The target is a KOW domain-containing protein from Eubacteriales.

Target sequence, possibly a single domain: MDIGDRVTITNYGHIDNKNVRSRDKGTIVDIVEFKGMYSICVEVDRHIKGHNGNGRGKDGHCVWVSPKTLALEVKKDNKKKRYE

Starting nanobody binder, numbered sequentially along the chain: QVQLVESGGGLVQAGDSLRLSCAASGRTSGFALNGWFRQALGKEREFVAVIFSSDGSTYYTDSVKGRFTISRDNAKNTVYLQMNSLKPEDTAVYYCARAAGGGFRPGDTPDAFDYWGQGTQVTVSS

Co-folded model of the target and the binder:
């Protein structure tokens, strides 16, 4: 997981924002590591009455989550290239 | 624009308990970490405990494991340090700190934290 990655919230574990829903999509805007543990700041596409990620994301859209709550967005193959 | 104020320090006897509080004013959200550090006279400031705002995970320095508990009350924007079975070697000024995030920082050092309180003295006599 890197800053700029697209993610979906999978509702694993505790999320300290009552407006976030399972399957919300967002972008990683910050990553903090301390003692081998990680916290991820996600800018959610919806307004969730969150924060601004210390200036790294859009105000009202950001929340700190554990990596376990996130699934990376998988880029789909374009099989049409195969025929042309 | 956050101010952190510690309270609950004092003079106690070995074996006693104290509960420290860290109240924040100003910005109340957006922090990745809340932590406690301490500094004994003539020594460097050292890590004591941390709690992650994401899922409430905690980590403690070895010398306090099983005796100290970090916790939070989000409604009051307050972080606590419950200190049980206090020893003379726990004597120090205790500081609360918050990290807003922002890039890579060394693990257990004070440099990982952006905002600091003024400190509260804890003195444990034998």
């Amino acid at each position: 997981m890197d800053i700029g990655d697209r993610v979906t919230i999978t509702n694993y574990g505790h999320i300290d924002n009552k407006n976030v829903r399972s399957r919300d999509k967002g972008t990683i805007v910050d990553i903090v590591e301390f003692k081998g543990m990680y916290s991820i700041c996600v800018e959610v596409d919806r307004h969730i009455k969150g924060h601004n990620g210390n200036g790294r994301g859009k105000d009202g859209h950001c929340v700190w989550v554990s990596p376990k709550t996130l699934a990376l967005e998988v880029k789909k193959d374009n099989k049409k290239k195969r025929y042309e | 624009q956050v101010q952190l104020v510690e309270s609950g320090g004092g003079l106690v006897q070995a074996g006693d308990s104290l509960r420290l509080s860290c109240a924040a004013s100003g910005r109340t959200s957006g922090f990745a970490l809340n932590g406690w550090f301490r500094q004994a006279l003539g020594k460097e400031r050292e890590f004591v405990a941390v709690i992650f705002s994401s899922d409430g995970s905690t980590y403690y320095t070895d010398s306090v494991k099983g005796r100290f508990t970090i916790s939070r009350d989000n409604a009051k924007n307050t972080v606590y340090l419950q200190m049980n079975s206090l020893k003379p070697e726990d004597t120090a000024v205790y500081y609360c700190a918050r990290a807003a995030g922002g890039g890579f920082r060394p693990g257990d050092t004070p440099d990982a934290f952006d905002y600091w309180g003024q400190g509260t003295q804890v003195t444990v006599s034998s």

All structures and outcomes here are computed predictions, not experimental measurements.

## Variant 1: S53R and D108L

The binder's Ser53, in CDR2, grazes target Asp16, while its Asp108, in CDR3, forms a salt bridge with target Lys35. What do S53R and D108L do to binding?

Predicted binding becomes much weaker, so the starting design remains the reference. Arg53 pairs with target Asp16 and rests against Trp64. Leu108 gives up the salt bridge and meets target Phe34, which loses its contacts with binder Phe47, Val50 and Phe52. Disrupting that nonpolar cluster may explain the loss, though neither substitution can be singled out.

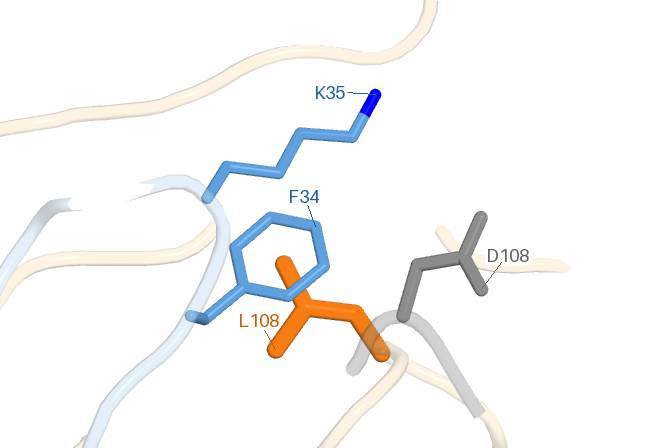
D108L beside target Phe34 and Lys35, with the old side chain gray, the new one orange and target residues blue. Dashes in these pictures mark polar contacts in a single prediction; the text follows the consensus of the predictions, so the two can differ.

## Variant 2: F52L and T109S

Phe52 in CDR2 lies against target Phe34, Met37 and Ser39, and Thr109 in CDR3 just reaches target Phe34. Do F52L and T109S give the target a stronger partner than the reference?

No, the prediction is for an equivalent one, and neither is kept. Leu52 retains only target Met37, and Ser109 makes no lasting contact. Binder Ser54 may compensate by touching target Ser39 and hydrogen bonding to the Tyr38 backbone.

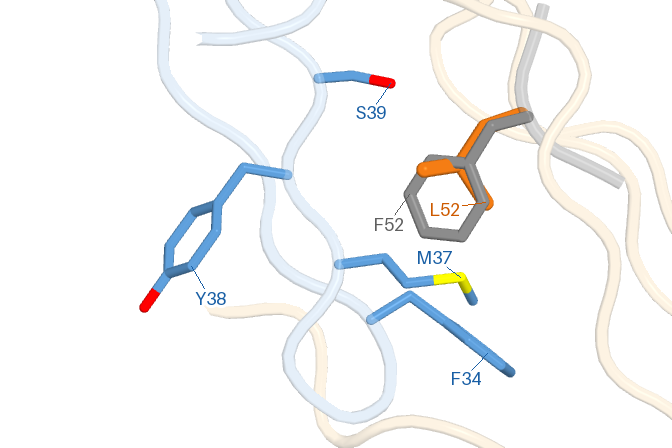
F52L with target Phe34, Met37, Tyr38 and Ser39.

## Variant 3: F104Y

Phe104 in CDR3 only brushes target Glu33. Does F104Y help or harm binding?

Neither, really: predicted binding is about the same, and the reference stands. Tyr104 has no settled contact with the target, so its added hydroxyl probably has little to do.

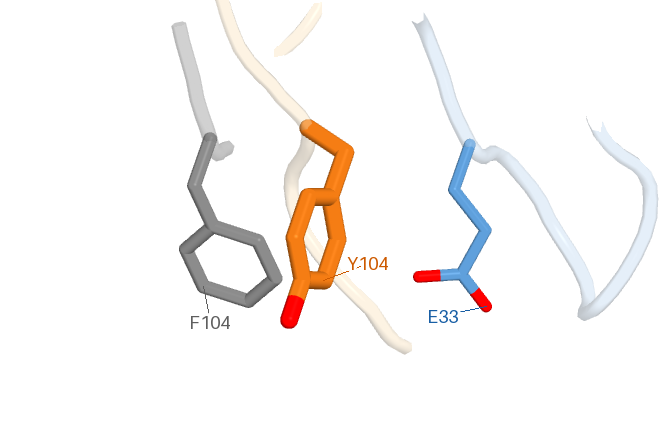
F104Y near target Glu33, with the old binder overlaid on the new pose.

## Variant 4: V50Q

Val50 in CDR2 sits against target Phe34. What consequence does V50Q have for binding?

Modelled binding becomes much weaker, and valine stays. Gln50 still touches target Phe34, as binder Asp108 now does, so lost contacts are not the explanation. A longer side chain with a polar amide probably fits poorly beside this aromatic ring.

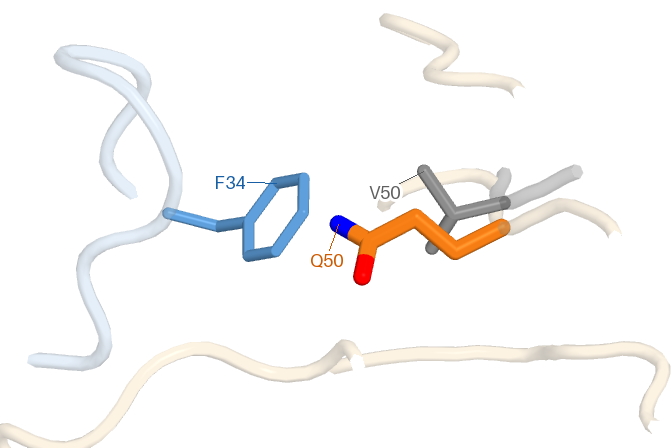
V50Q beside target Phe34.

## Variant 5: Y59W and F104Y

Tyr59 in CDR2 rests on target Lys35, and binder Phe104 skims target Glu33. Do Y59W and F104Y make a stronger partner?

Yes, a stronger one is predicted, and it becomes the reference. Trp59 spans target Phe34, Lys35 and Met37, while Tyr104 now meets target Ile3 and Ile31. Since F104Y alone made little difference, the broad tryptophan ring is the likelier source of the gain, although the two may cooperate.

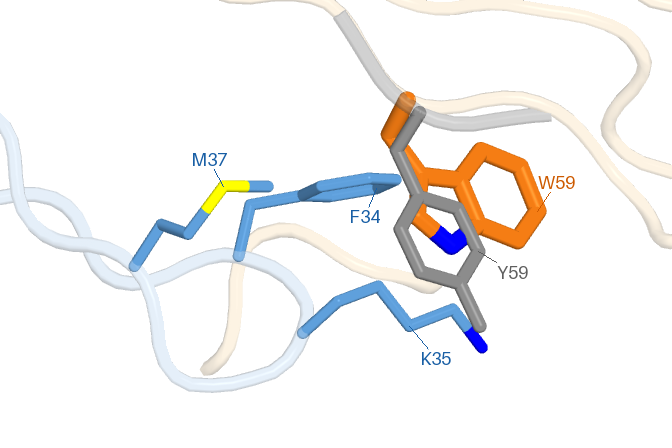
Y59W with target Phe34, Lys35 and Met37.

## Variant 6: R105K

Arg105 in CDR3 has no consistent contact with the target. Is R105K a help or a hindrance?

It harms predicted binding and is dropped. Lys105 keeps the positive charge and grazes target Glu33, while binder Tyr104 leaves target Ile3. These small changes do not clearly explain the loss.

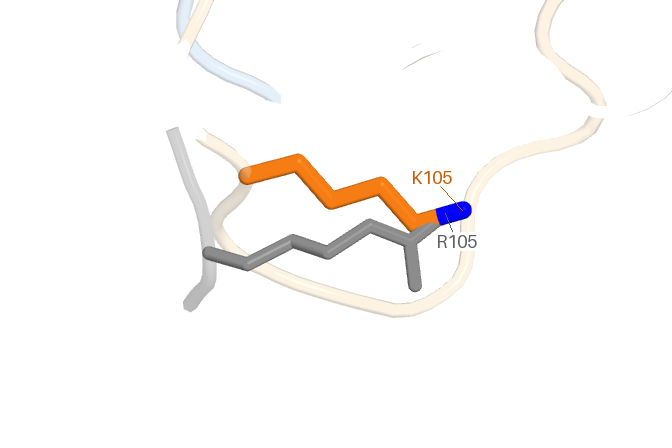
R105K, with no target residue near enough to be drawn.

## Variant 7: F52L and P106F

Binder Phe52 lies by the target's Phe34, Met37 and Ser39, while Pro106 in CDR3 hardly reaches target Glu33. How does binding respond to F52L and P106F?

It is predicted to strengthen, and both substitutions join the reference. Leu52 contacts target Met37 and Tyr38, and Phe106 lies along target Glu33. Binder Ala32 gains a backbone hydrogen bond to target Ser39, and binder Ser54 bonds to the target's Tyr38 backbone. Some packing against target Ile3, Met37 and Trp64 is lost. The loops may sit better against the target's strands, but the credit belongs to the pair.

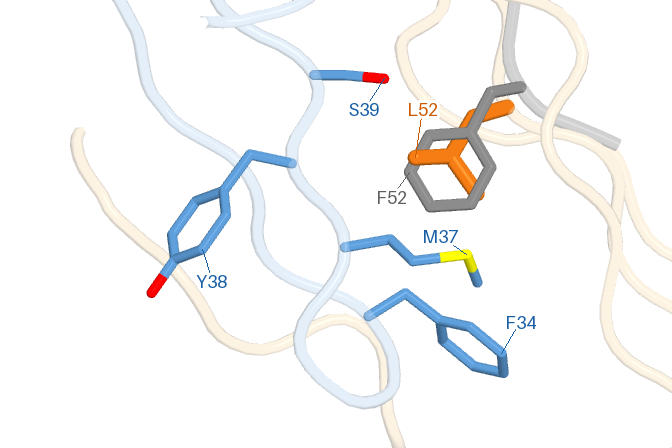
F52L among target Phe34, Met37, Tyr38 and Ser39.

## Variant 8: V50Q and F106I

Binder Val50 and Phe106 rest on target Phe34 and Glu33, respectively. Does the target get a stronger partner from V50Q and F106I?

No, a far weaker one is predicted, and neither is kept. Gln50 still meets target Phe34, but Ile106 leaves target Glu33 and only skims Phe34. The recently gained hydrogen bonds to target Tyr38 and Ser39 disappear. V50Q was very damaging alone, so the cost of F106I is uncertain.

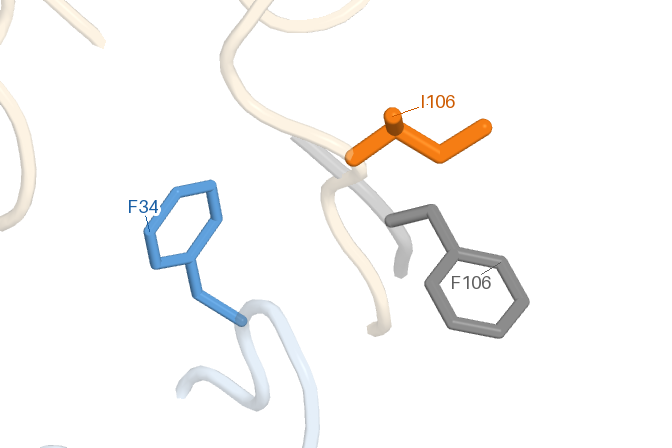
F106I near target Phe34, with the old binder overlaid on the new pose.

## Variant 9: L33F and R105M

Leu33 in CDR1 nestles against target Val32 and Phe34. In the current reference, binder Arg105 pairs its backbone with those of target Ile31 and Glu33. Do L33F and R105M help or harm?

They harm predicted binding greatly, and the reference stands. Phe33 keeps the same neighbours, while Met105 touches target Val32 and holds the bond to Glu33 but not Ile31. Hydrogen bonds to target Tyr38 and Ser39 also go. Crowding by the ring or a shift in CDR3 could be responsible.

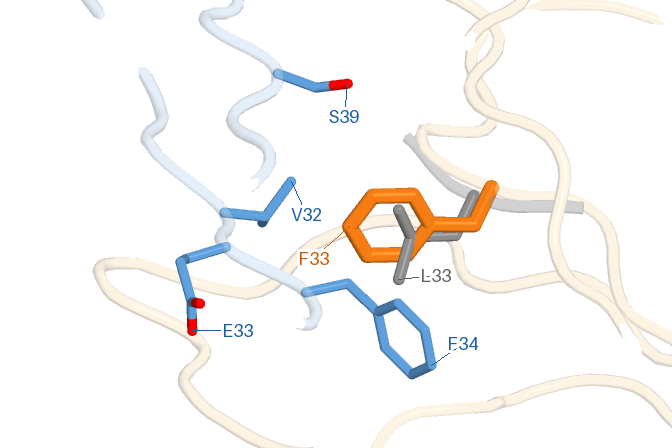
L33F with target Val32, Glu33, Phe34 and Ser39.

## Variant 10: S29D

Ser29 in CDR1 makes glancing contact with target His51. What does S29D mean for binding?

Computed binding is essentially unchanged, so serine stays. Asp29 leans on target His51 and forms a backbone hydrogen bond to it. The cost of stripping water from a charged group may offset this closer contact.

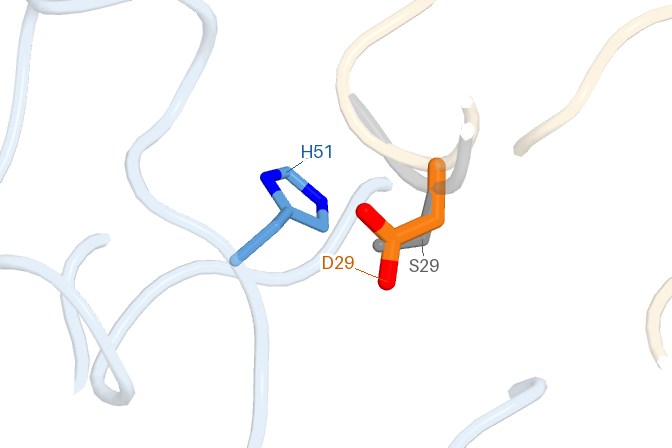
S29D beside target His51.

## Variant 11: A32G and A100L

Ala32 in CDR1 touches target Val32 and Trp64, and its backbone bonds to Ser39. Ala100 in CDR3 touches target Asn54. Do A32G and A100L yield a stronger partner?

No, the modelled partner is weaker, and both alanines stay. Gly32 keeps the hydrogen bond but loses the packing, while Leu100 adds a backbone bond to target Asn54. The missing methyl at binder position 32 is a plausible cause, though it is not tested alone.

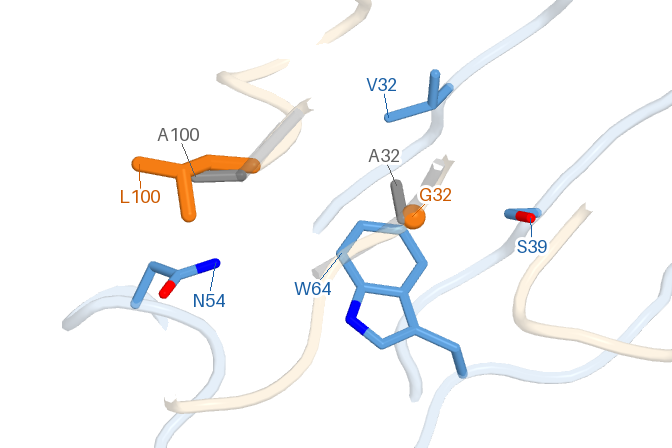
A32G and A100L with target Val32, Ser39, Asn54 and Trp64.

## Variant 12: R105K

With binder Arg105 now bonded backbone to backbone with target Ile31 and Glu33, does R105K help or harm?

It harms predicted binding again, so arginine is retained. Lys105 loses those bonds, and binder Tyr104 loses its bond to target Asp30, although binder Phe106 picks up a backbone bond to target Glu33. Lysine falls short in both settings, which suggests that arginine offers more than charge, perhaps support for the loop's shape.

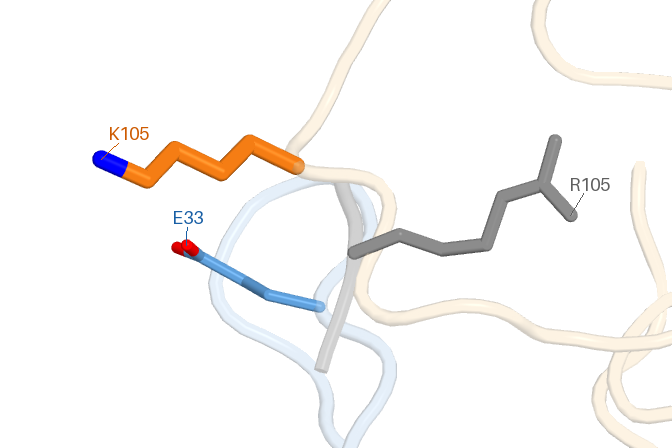
R105K near target Glu33, with the old binder overlaid on the new pose.

## Variant 13: S53G

Ser53 in CDR2 lightly brushes target Ser39 and Trp64. What effect does S53G have on binding?

Predicted binding becomes stronger, making this the new reference. Gly53 brushes the same residues, so the contacts offer no explanation. Glycine may let the loop adopt a less strained backbone shape.

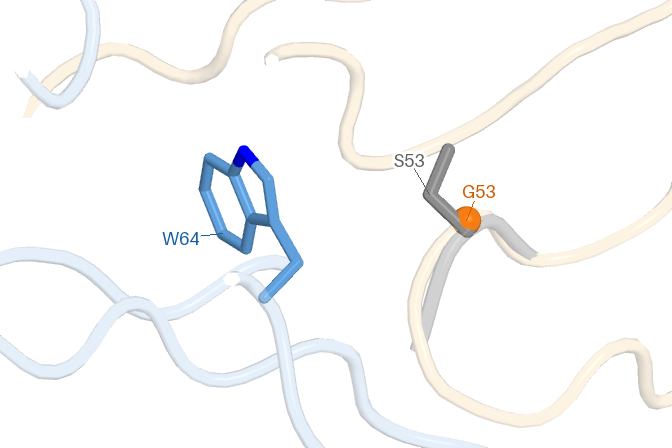
S53G beside target Trp64.

## Variant 14: A32Q and S54H

Binder Ala32 fits against target Val32 and Trp64. Ser54 in CDR2 touches target Val65 and hydrogen bonds to Ser39 and the Tyr38 backbone. Would A32Q and S54H make a stronger partner?

No, a much weaker one is predicted, and both are discarded. Each new residue bonds to target Ser39, and His54 also reaches target Trp64 and Ser66. However, the bond to target Tyr38 is lost, as is the one from binder Gly30 to target Trp64. The larger side chains may push the loops out of position even as they add contacts.

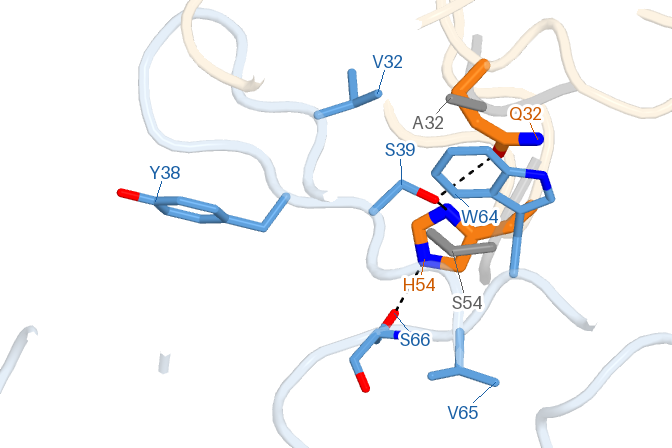
S54H and A32Q with target Val32, Tyr38, Ser39, Trp64, Val65 and Ser66.

## Variant 15: F31H and T58M

Phe31 in CDR1 scarcely meets target Trp64, and Thr58 in CDR2 just reaches target Met37. Do F31H and T58M aid or impair binding?

They impair it in the prediction, and the reference holds. Both faint contacts persist, leaving the loss unexplained. Either original residue might help to support the binder's own loops.

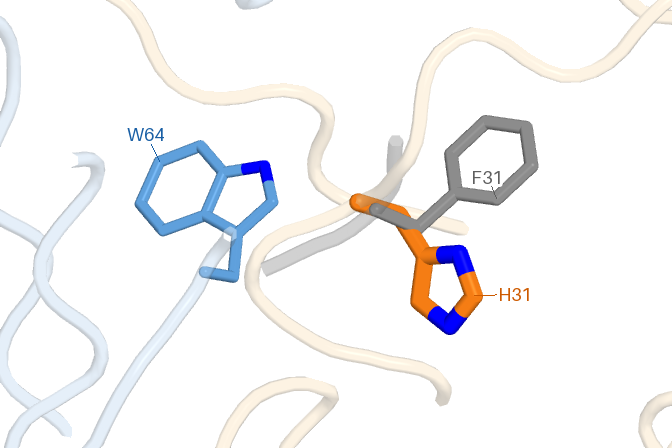
F31H beside target Trp64.

## Variant 16: R27L and D108W

Arg27 in CDR1 forms a salt bridge with target Asp59. Binder Asp108 touches target Phe34 and Lys35 and bonds to the latter's backbone, but sits near the like charge of target Glu33. What follows from R27L and D108W?

Binding is expected to weaken, so neither is kept. Leu27 has no stable target contact. Trp108 meets target Val32 and Phe34 and bonds to the Glu33 backbone, but binder Tyr104 and Arg105 lose their backbone bonds to the target. Those losses and the missing salt bridge probably outweigh any relief from repulsion.

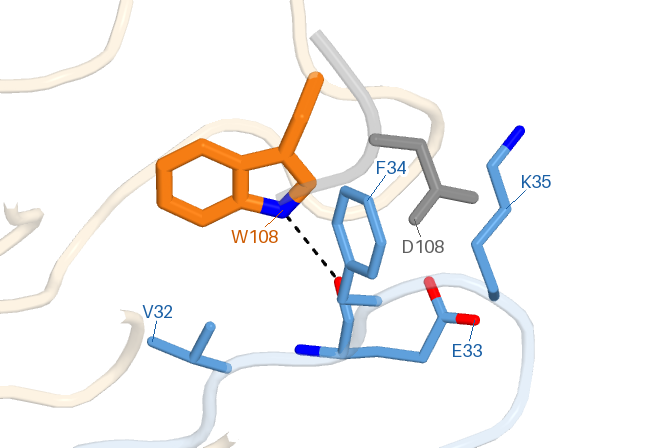
D108W with target Val32, Glu33, Phe34 and Lys35.

## Variant 17: V50M

Binder Val50 still sits against target Phe34. Does V50M offer the target a stronger partner?

No, the computed partner is weaker, and valine stays. Met50 keeps the contact, but binder Asp108 parts from target Phe34, and binder Tyr104 loses its bond to target Asp30. Since both glutamine and nonpolar methionine do worse, this position seems to need a compact shape as well as hydrophobicity.

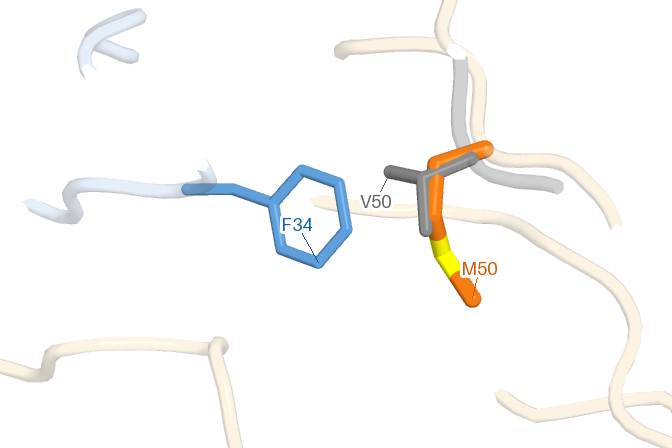
V50M beside target Phe34.

## The resulting design

The best design is variant 13, which carries F52L, S53G, Y59W, F104Y and P106F. It is predicted to bind far better than the starting nanobody, and its interface is modelled with confidence.

Final sequence: QVQLVESGGGLVQAGDSLRLSCAASGRTSGFALNGWFRQALGKEREFVAVILGSDGSTWYTDSVKGRFTISRDNAKNTVYLQMNSLKPEDTAVYYCARAAGGGYRFGDTPDAFDYWGQGTQVTVSS

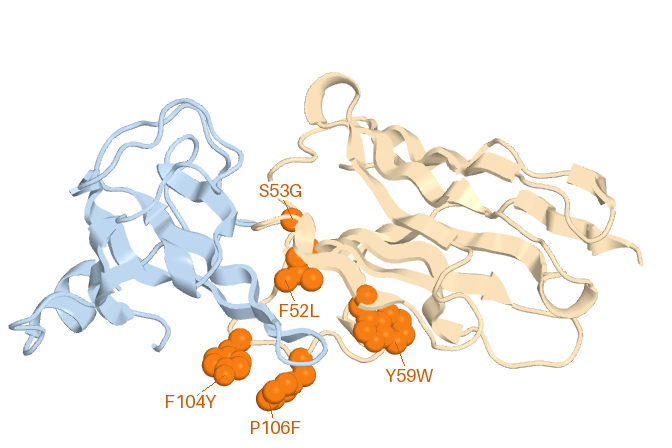
The whole final complex, with the target pale blue, the binder pale orange and side chains that differ from the start as orange spheres.

## What this target wants

The predictions favor a closely fitted nonpolar cradle for target Phe34, built from binder Leu33, Phe47, Val50 and Trp59. Position 50 does best with compact valine, whereas position 59 accommodates a broad aromatic ring that also covers target Lys35. Nearby, binder Leu52 rests on target Met37 and Tyr38.

Around target Ser39 and Trp64, they favor small binder residues: alanine at 32, glycine at 53 and a hydrogen-bonding serine at 54. Along the target strand from Asp30 to Glu33, they favor backbone hydrogen bonds from CDR3, with Arg105 flanked by aromatic Tyr104 and Phe106. The best design also keeps Arg27 by target Asp59 and Asp108 by target Lys35.

The clearest things to avoid in the binder are longer side chains at 50 and lysine at 105. Extra bulk at 32, 33, 53 or 54 and hydrophobic replacements at 27 or 108 also look unfavorable, though that evidence comes only from paired substitutions. New contacts do not ensure better predicted binding, especially when they displace the packing around target Phe34 or existing backbone hydrogen bonds.